Designing a minibinder for a pectinesterase inhibitor domain

The target is a pectinesterase inhibitor domain-containing protein from Cucurbitaceae.

Target sequence: MKFFSAILLVLCLCMAPQRLDAAGAAQEEGLGMIQKMCAQTNYKDLCITSLTSDPNSFPADKMGLALVALRLASSNASDISESIKVMLNETSQNNEPTVQQALFDCLDEYLEASQQLDDSIAAIIAKAYGDVQEWVRVAVTNVRTCESSFPTKPSVLTPRNEEFIKLCDIALSITKIAETN

Starting binder sequence: DDDDEEAEIRAEILNYILNLYSEFQLFLRKRQDAKDAEDAGDKEAADKYADEADDIYDKMIDIAEKLIELSKNNETQRKYFEFILAYFYEEYG

The predicted pose of the binder on its target:
């Protein structure tokens, strides 16, 4: 039987701890790929934390990791959009007209950014890496425009804007690695 | 609420995209397994792996068609899913 060649049979019978670690070794191999990819990003720890939060990352190849990274950025943009909607509907805010206008502008920017990222997810399966990179960069530009809309800094959105931009940078880095390999 | 329905459709599209990608990778793996078994002279294993790949191919087509339907109001996404479906037919059909 091919699975039990003389070498493999000896390993199975004599190396029980190695056999007991087979499932752990497979997950450790997936984690190893994530760590290697993330080491090539500008945000290694955030990259590892973000990708390992999605179980689809562990069996993924490089393109699969790029897809997960894009999905995480898109979900983050959607979450921020919902937070902005809540801020706009509350009556307890500081009520500065320029801050209120910045929140409306940011909602528009984040809704557009979310759409750019959703389009990128569809494009990466088609291996349209140029479109992916262009649309992710546009999404980052939209959020930088949102940040610039506030009269004072840091704004209420500055931490969220920074997190989003980092996730996009991670997705761009992983997409570029997937394209070249 | 219309906003909630759109958010549910968007989430459904993203989940189907991940499923399509996972099935496509499994499909490619089964095709390679069939080729490896044939090179090793194991015709029975090669036929089994090829049959499994055919089953996954049918699922890939179904998922791609569902993605096209779900994205009917987003021309950019729909065009990419239509391209992906055509690619599957041309390369593996």
């Amino acid at each position: 039987m091919k699975f039990f060649s003389a070498i493999l049979l000896v390993l199975c019978l004599c190396m029980a701890p190695q056999r007991l670690d087979a499932a752990g070794a497979a997950q450790e191999e997936g984690l190893g790929m994530i760590q290697k990819m993330c080491a090539q990003t500008n945000y290694k720890d955030l990259c590892i934390t973000s990708l390992t939060s999605d179980p689809n990352s562990f069996p993924a190849d490089k393109m699969g990791l790029a897809l997960v990274a894009l999905r995480l950025a898109s979900s983050n943009a959607s979450d921020i959009s919902e937070s902005i909607k809540v801020m706009l509907n509350e009556t307890s805010q500081n009520n500065e007209p320029t801050v209120q206008q910045a929140l409306f502008d940011c909602l528009d920017e984040y809704l557009e950014a979310s759409q750019q990222l959703d389009d990128s997810i569809a494009a990466i399966i088609a291996k349209a890496y140029g479109d992916v990179q262009e649309w992710v960069r546009v999404a980052v530009t939209n959020v930088r425009t949102c940040e610039s809309s506030f009269p004072t800094k840091p704004s209420v959105l500055t931490p969220r804007n920074e997190e989003f931009i980092k996730l996009c940078d991670i997705a761009l880095s992983i997409t570029k690695i997937a394209e070249t390999n | 609420d219309d906003d909630d329905e759109e958010a549910e459709i968007r989430a459904e599209i993203l989940n189907y995209i991940l499923n399509l990608y996972s099935e496509f990778q499994l499909f490619l793996r089964k095709r390679q397994d069939a080729k490896d078994a044939e090179d090793a002279g194991d015709k029975e294993a090669a036929d089994k792996y090829a049959d499994e790949a055919d089953d996954i191919y049918d699922k890939m087509i179904d998922i791609a068609e569902k993605l096209i339907e779900l994205s009917k109001n987003n021309e950019t996404q729909r065009k990419y899913f239509e391209f992906i479906l055509a690619y599957f037919y041309e390369e593996y059909g």

All structures and binding effects described here are inferred by computation, not observed in experiments.

Problem: What does N15D + T76I do to the starting binder?

Solution: Predicted affinity increases, making this design the current lead. On the binder's first helix, Asn15 only grazes target Arg71, whereas negatively charged Asp15 forms a salt bridge with it. On the third helix, Ile76 keeps threonine's contacts with target Asp119 and Trp135, offering a more hydrophobic surface. Either substitution could help.

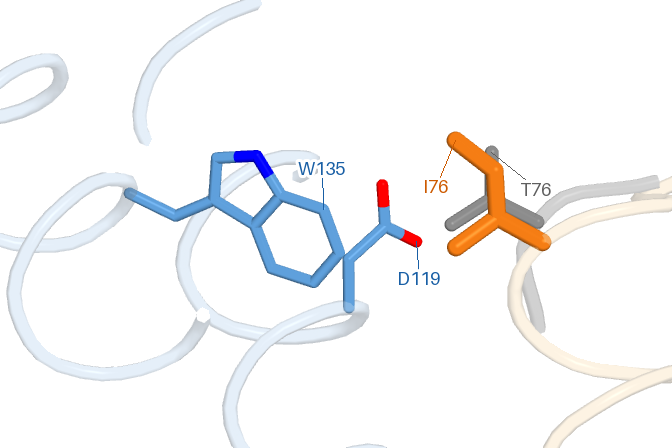
T76I beside target Asp119 and Trp135, with the old side chain gray, the new one orange and target residues blue. These views use one predicted model apiece and draw its polar contacts as dashes; the text goes by what most predictions agree on, which may be fewer bonds.

Problem: How does the current lead respond to D15N + Y21E + Y80F?

Solution: Predicted affinity decreases sharply, and no reliable pose emerges. Asn15 cannot form the salt bridge, and Phe80 lacks the hydroxyl that hydrogen-bonds to target Asp131. Glu21 replaces a ring lying against target Met63, Gly64 and Leu67 with a charge that target Asp61 might repel.

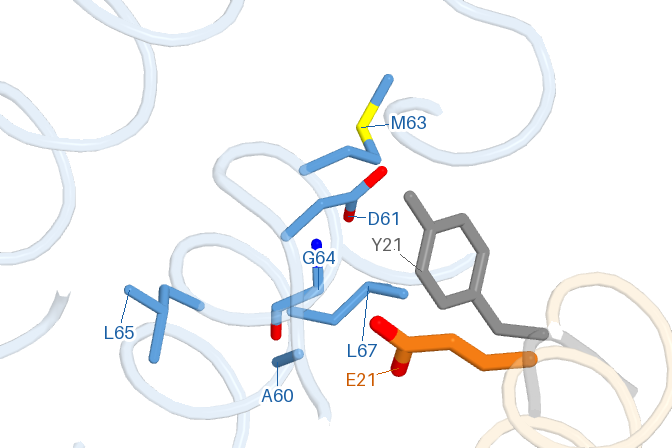
Y21E overlaid on the earlier pose near target Asp61, Met63, Gly64 and Leu67.

Problem: What about the aromatic substitutions L18Y + Y21F + Y80W?

Solution: Predicted affinity again decreases steeply, without a dependable pose. Both original tyrosines lose the hydroxyls that bond to target Asp61 and Asp131, while position 18 grows beside target Arg71. Aromatic character alone appears insufficient.

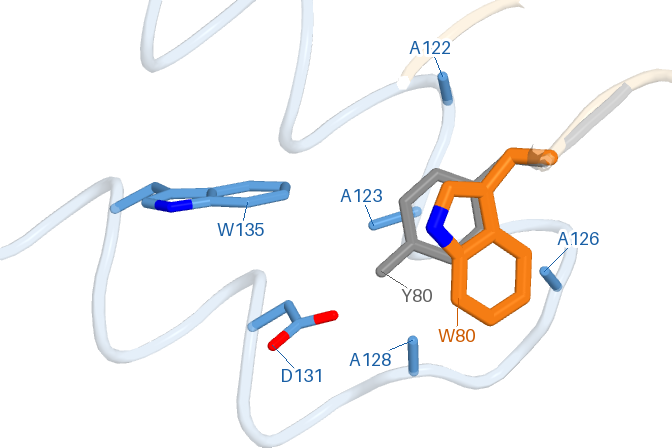
Y80W overlaid on the earlier pose near target Ala122, Asp131 and Trp135.

Problem: What follows from L18H + Q25I?

Solution: A large decrease in predicted affinity, with the binder's placement uncertain. Binder Leu18 had rested against target Arg71, and binder Gln25 only brushed target Asp61. Those contacts do little to explain the drop.

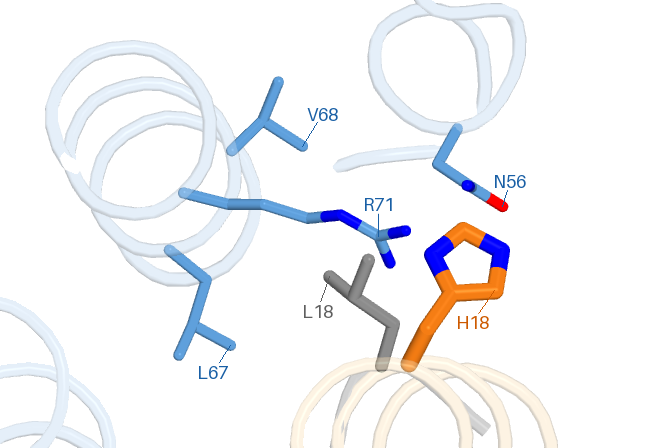
L18H overlaid on the earlier pose near target Asn56, Leu67, Val68 and Arg71.

Problem: How does L20K + Y80A + I84Y fare?

Solution: Predicted affinity decreases greatly, and the pose is unresolved. Alanine cannot fill Tyr80's place against target Trp135 and the nearby alanines. Tyr84 may crowd target Ile125 and Ala126, which isoleucine contacted, and Lys20 adds charge near that same Ile125.

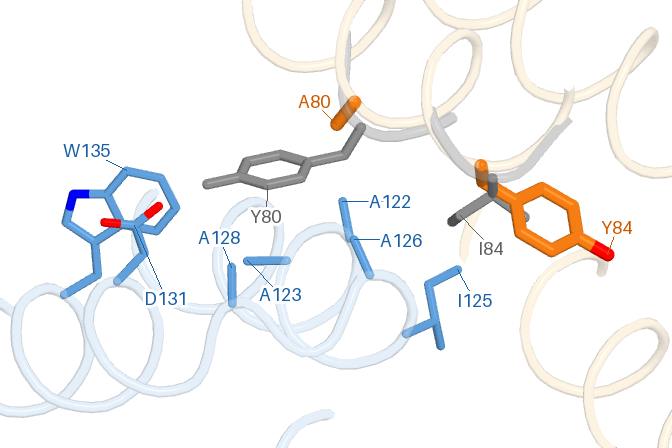
Y80A + I84Y overlaid on the earlier pose near target Ile125, Ala126, Asp131 and Trp135.

Problem: What happens with L14H + I17V + N74Q?

Solution: Predicted affinity increases substantially, and this becomes the current lead. Binder His14 keeps leucine's contact with target Ile121, reaches target Arg71 and hydrogen-bonds to target Asp118, plausibly suiting this partly charged surface. The smaller Val17 still meets target Ile121 and Ile125. In a binder loop, Gln74 bonds to target Gln115, whereas asparagine bonded to target Asp119. The individual contributions cannot be separated.

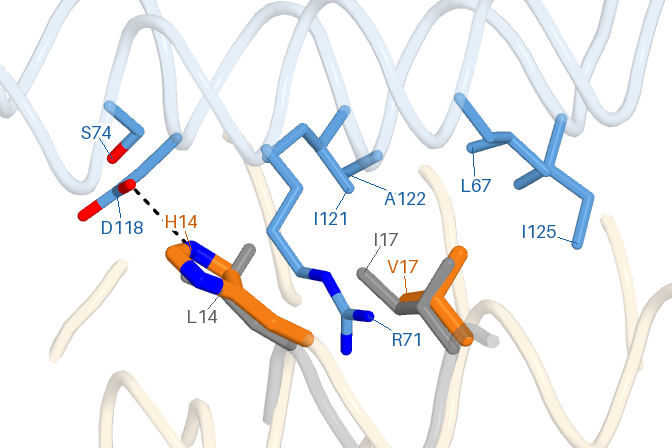
L14H + I17V beside target Arg71, Asp118, Ile121 and Ile125.

Problem: Where does R10K + H14D + L18M take the current lead?

Solution: Predicted affinity decreases. Binder Lys10 retains the salt bridge to target Asp118 but loses arginine's hydrogen bonds to target Ser74 and Ser78. Asp14 puts a negative charge near target Asp118, probably causing repulsion, and binder Asp15 loses its salt bridge. Met18's added contact with target Asn56 apparently cannot compensate.

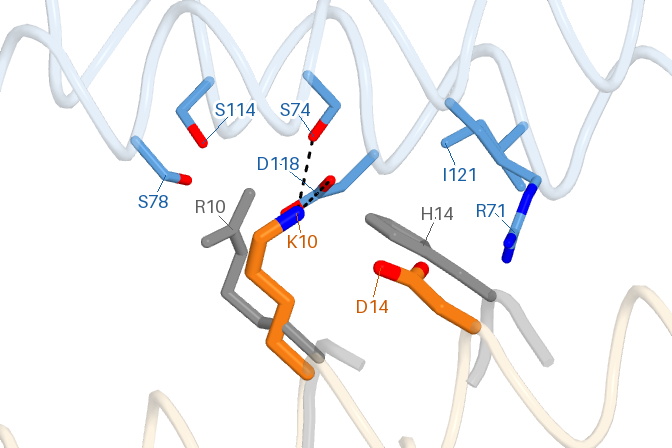
R10K + H14D beside target Arg71, Ser74, Ser78 and Asp118.

Problem: What is the effect of Q25L + D39E?

Solution: Predicted affinity decreases markedly. Binder position 25 moves from the fringe of target Asp61 to target Asn56 as the pose shifts, and binder Arg10 loses both serine bonds and its salt bridge. Position 39 has no lasting target contact before or after, so the cause of the shift is unclear.

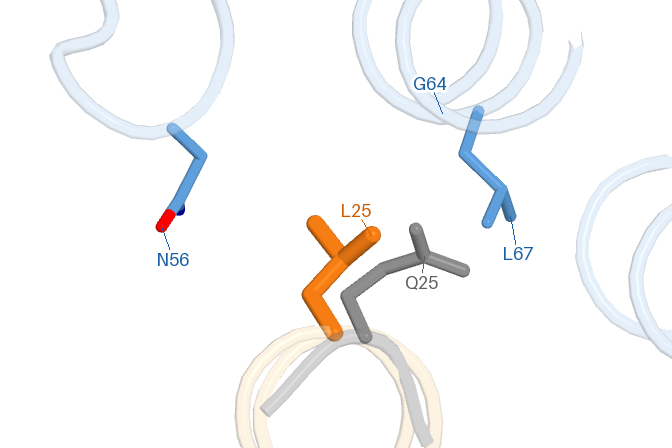
Q25L near target Asn56, Gly64 and Leu67, with the old binder overlaid on the new pose.

Problem: What do the hydrophobic replacements Y21M + Q77F bring?

Solution: They bring a steep decrease in predicted affinity and a shifted pose. Of tyrosine's target partners, Met21 keeps only Leu67. Phe77 scarcely reaches target Asp119, to which glutamine hydrogen-bonded. Both sites probably benefit from a polar tip facing an aspartate.

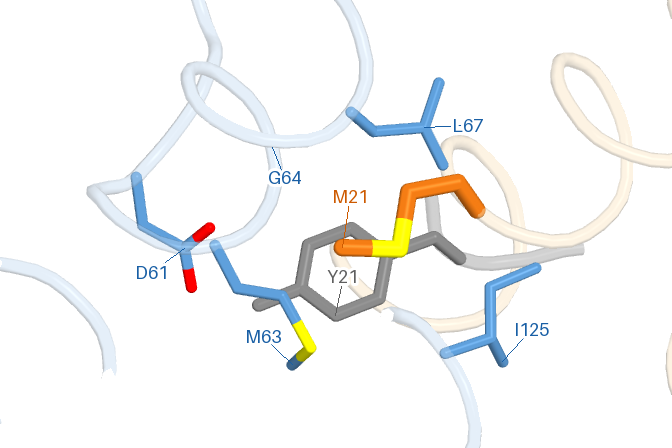
Y21M beside target Asp61, Met63, Gly64 and Leu67.

Problem: How does H14N + L18Y + I76V compare with the current lead?

Solution: Predicted affinity decreases. Binder Asn14 still bonds to target Asp118 but loses contact with target Arg71 and Ile121, suggesting that histidine's ring matters too. Tyr18 gains a hydrogen bond to the backbone of target Asn56 but leaves Arg71. Val76 keeps isoleucine's partners.

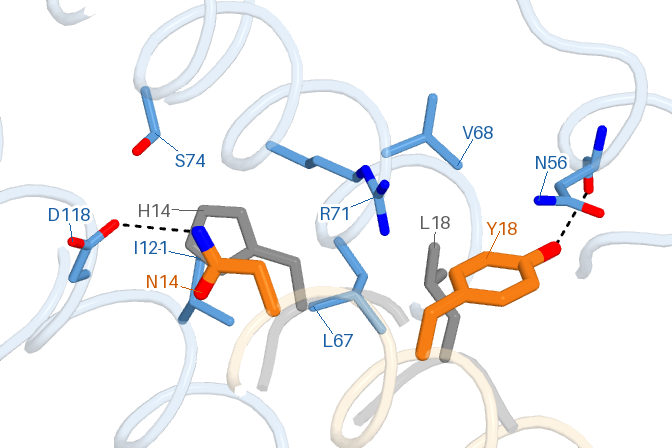
H14N + L18Y beside target Asn56, Leu67, Arg71, Asp118 and Ile121.

Problem: What results from R10Y + I84E?

Solution: The result is a decrease in predicted affinity. Binder Tyr10 touches target Asp118 but supplies neither the salt bridge nor the serine bonds. Glu84 still meets target Ile125 and Ala126, nonpolar neighbors that probably suit a charge poorly.

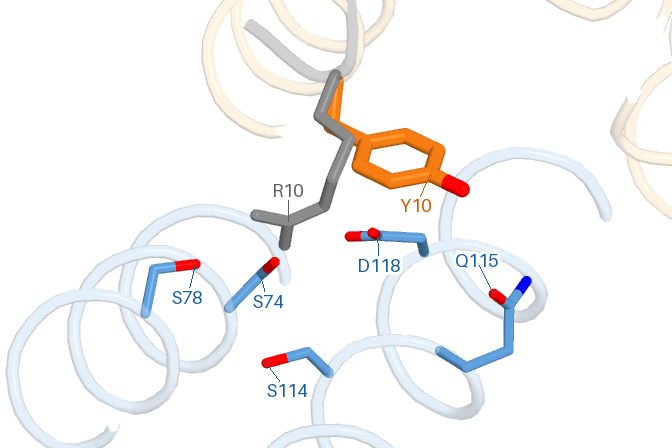
R10Y beside target Ser74, Ser78 and Asp118.

Problem: What does S22L + Q25L + F88Y do?

Solution: Predicted affinity increases, and this design takes over as the current lead. Binder Leu22 reaches target Asn56 and Ala60, where serine made no stable contact, and Leu25 settles against target Ala60 and Asp61. Tyr88, like phenylalanine, has no persistent target contact. The leucines plausibly extend the interface, though Q25L's poor showing with D39E suggests its value depends on context.

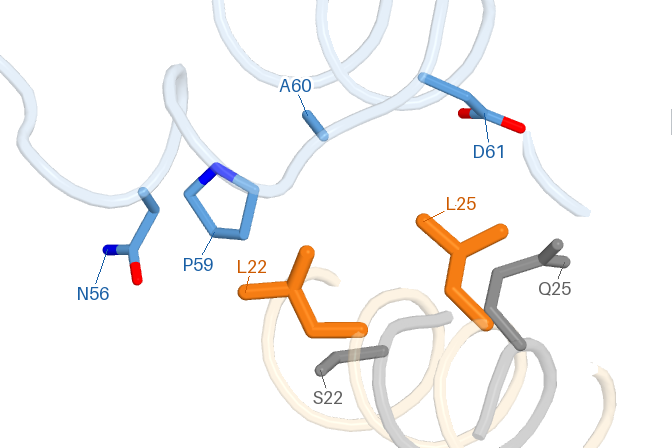
S22L + Q25L beside target Asn56, Pro59, Ala60 and Asp61.

Problem: How does the current lead take Y21E + I76P?

Solution: Predicted affinity decreases heavily. In a shifted pose, binder Glu21 forms a salt bridge with target Arg71 but abandons target Asp61, Met63 and Gly64. Pro76 loses hold of target Asp119 and Trp135, and binder Arg10 loses its polar bonds. One new salt bridge seems unable to offset all this.

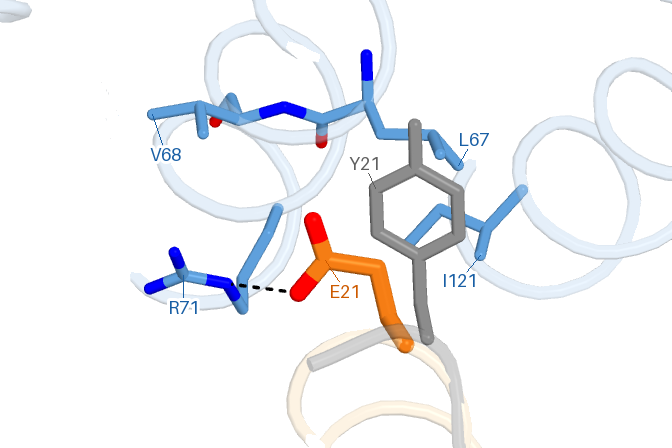
Y21E near target Leu67, Arg71 and Ile121, with the old binder overlaid on the new pose.

Problem: What comes of L70K + Q77L + I84L?

Solution: Predicted affinity decreases considerably. Binder Leu77 cannot make glutamine's hydrogen bond to target Asp119 and also loses target Ala122. Leu84 keeps target Ile125 but loses Ala126. Position 70, on the second helix, has no regular target contact either way, though lysine might disturb the binder's fold.

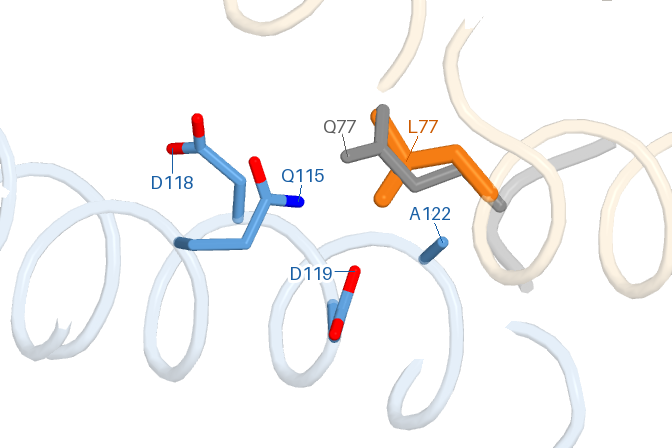
Q77L beside target Asp118, Asp119 and Ala122.

Problem: What is the outcome of R10H + Y21V + F81L?

Solution: A sharp decrease in predicted affinity, with no trustworthy pose. His10 is shorter than arginine and mostly neutral, so it probably cannot link target Asp118 and the serines. Val21 lacks tyrosine's reach and hydroxyl, and Leu81 removes the ring touching target Ala122.

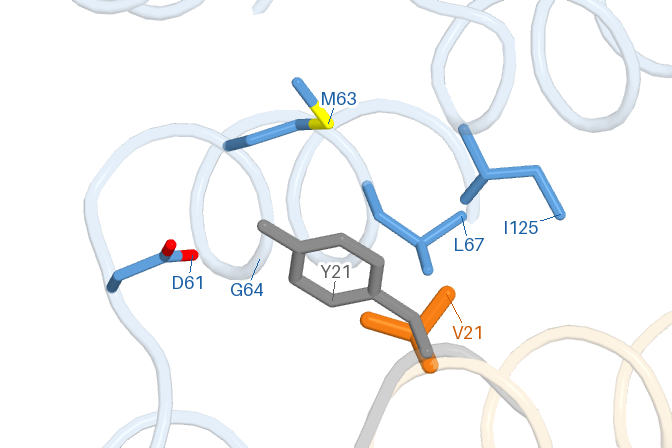
Y21V overlaid on the earlier pose near target Asp61, Met63, Leu67 and Ile125.

Problem: What changes with H14E + Y21A + F81W?

Solution: Predicted affinity decreases greatly, and the binder finds no convincing placement. Glu14 would put a like charge beside target Asp118, Ala21 removes tyrosine's broad contact surface, and Trp81 may crowd target Ala122.

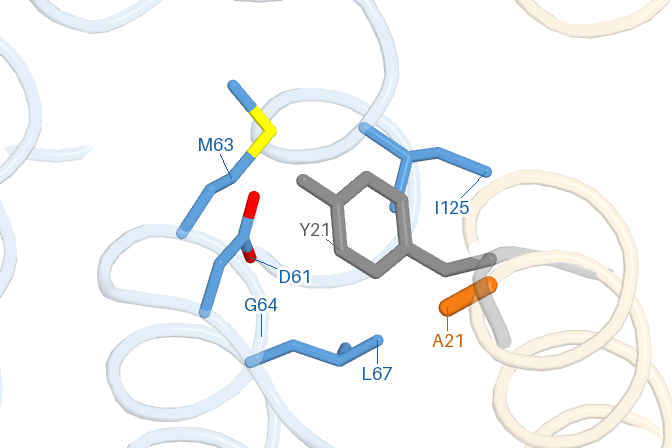
Y21A overlaid on the earlier pose near target Asp61, Met63, Leu67 and Ile125.

The best design overall carries L14H + N15D + I17V + S22L + Q25L + N74Q + T76I + F88Y. Its modelled interface is confident, and its predicted affinity is far above the start.

Final binder sequence: DDDDEEAEIRAEIHDYVLNLYLEFLLFLRKRQDAKDAEDAGDKEAADKYADEADDIYDKMIDIAEKLIELSKNQEIQRKYFEFILAYYYEEYG

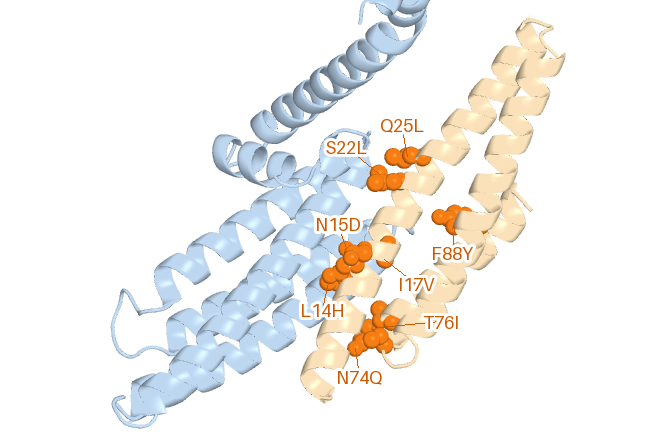
The final complex, with the target pale blue, the binder pale orange and side chains that differ from the start shown as orange spheres.

Because substitutions came in groups, preferences at single positions remain inferences. On the binder's first helix, the predictions favor Arg10 linking target Ser74, Ser78 and Asp118, His14 bonding to Asp118 while covering Ile121, and Asp15 pairing with target Arg71. They favor aliphatic side chains at 17 and 18 against target Leu67 and its neighbors, and leucines together at 22 and 25 by target Ala60. In the binder's loop and third helix, they favor glutamines at 74 and 77 for target Gln115 and Asp119, and hydrophobic Ile76, Phe81 and Ile84 against target Trp135, Ala122 and Ile125, respectively.

Binder Tyr21 and Tyr80 each combine broad packing with a hydrogen bond to a target aspartate, and every design replacing either drops sharply in predicted affinity. The predictions also disfavor shortening or neutralizing Arg10, placing an acid at 14 or 84, and giving up the polar tip at 77.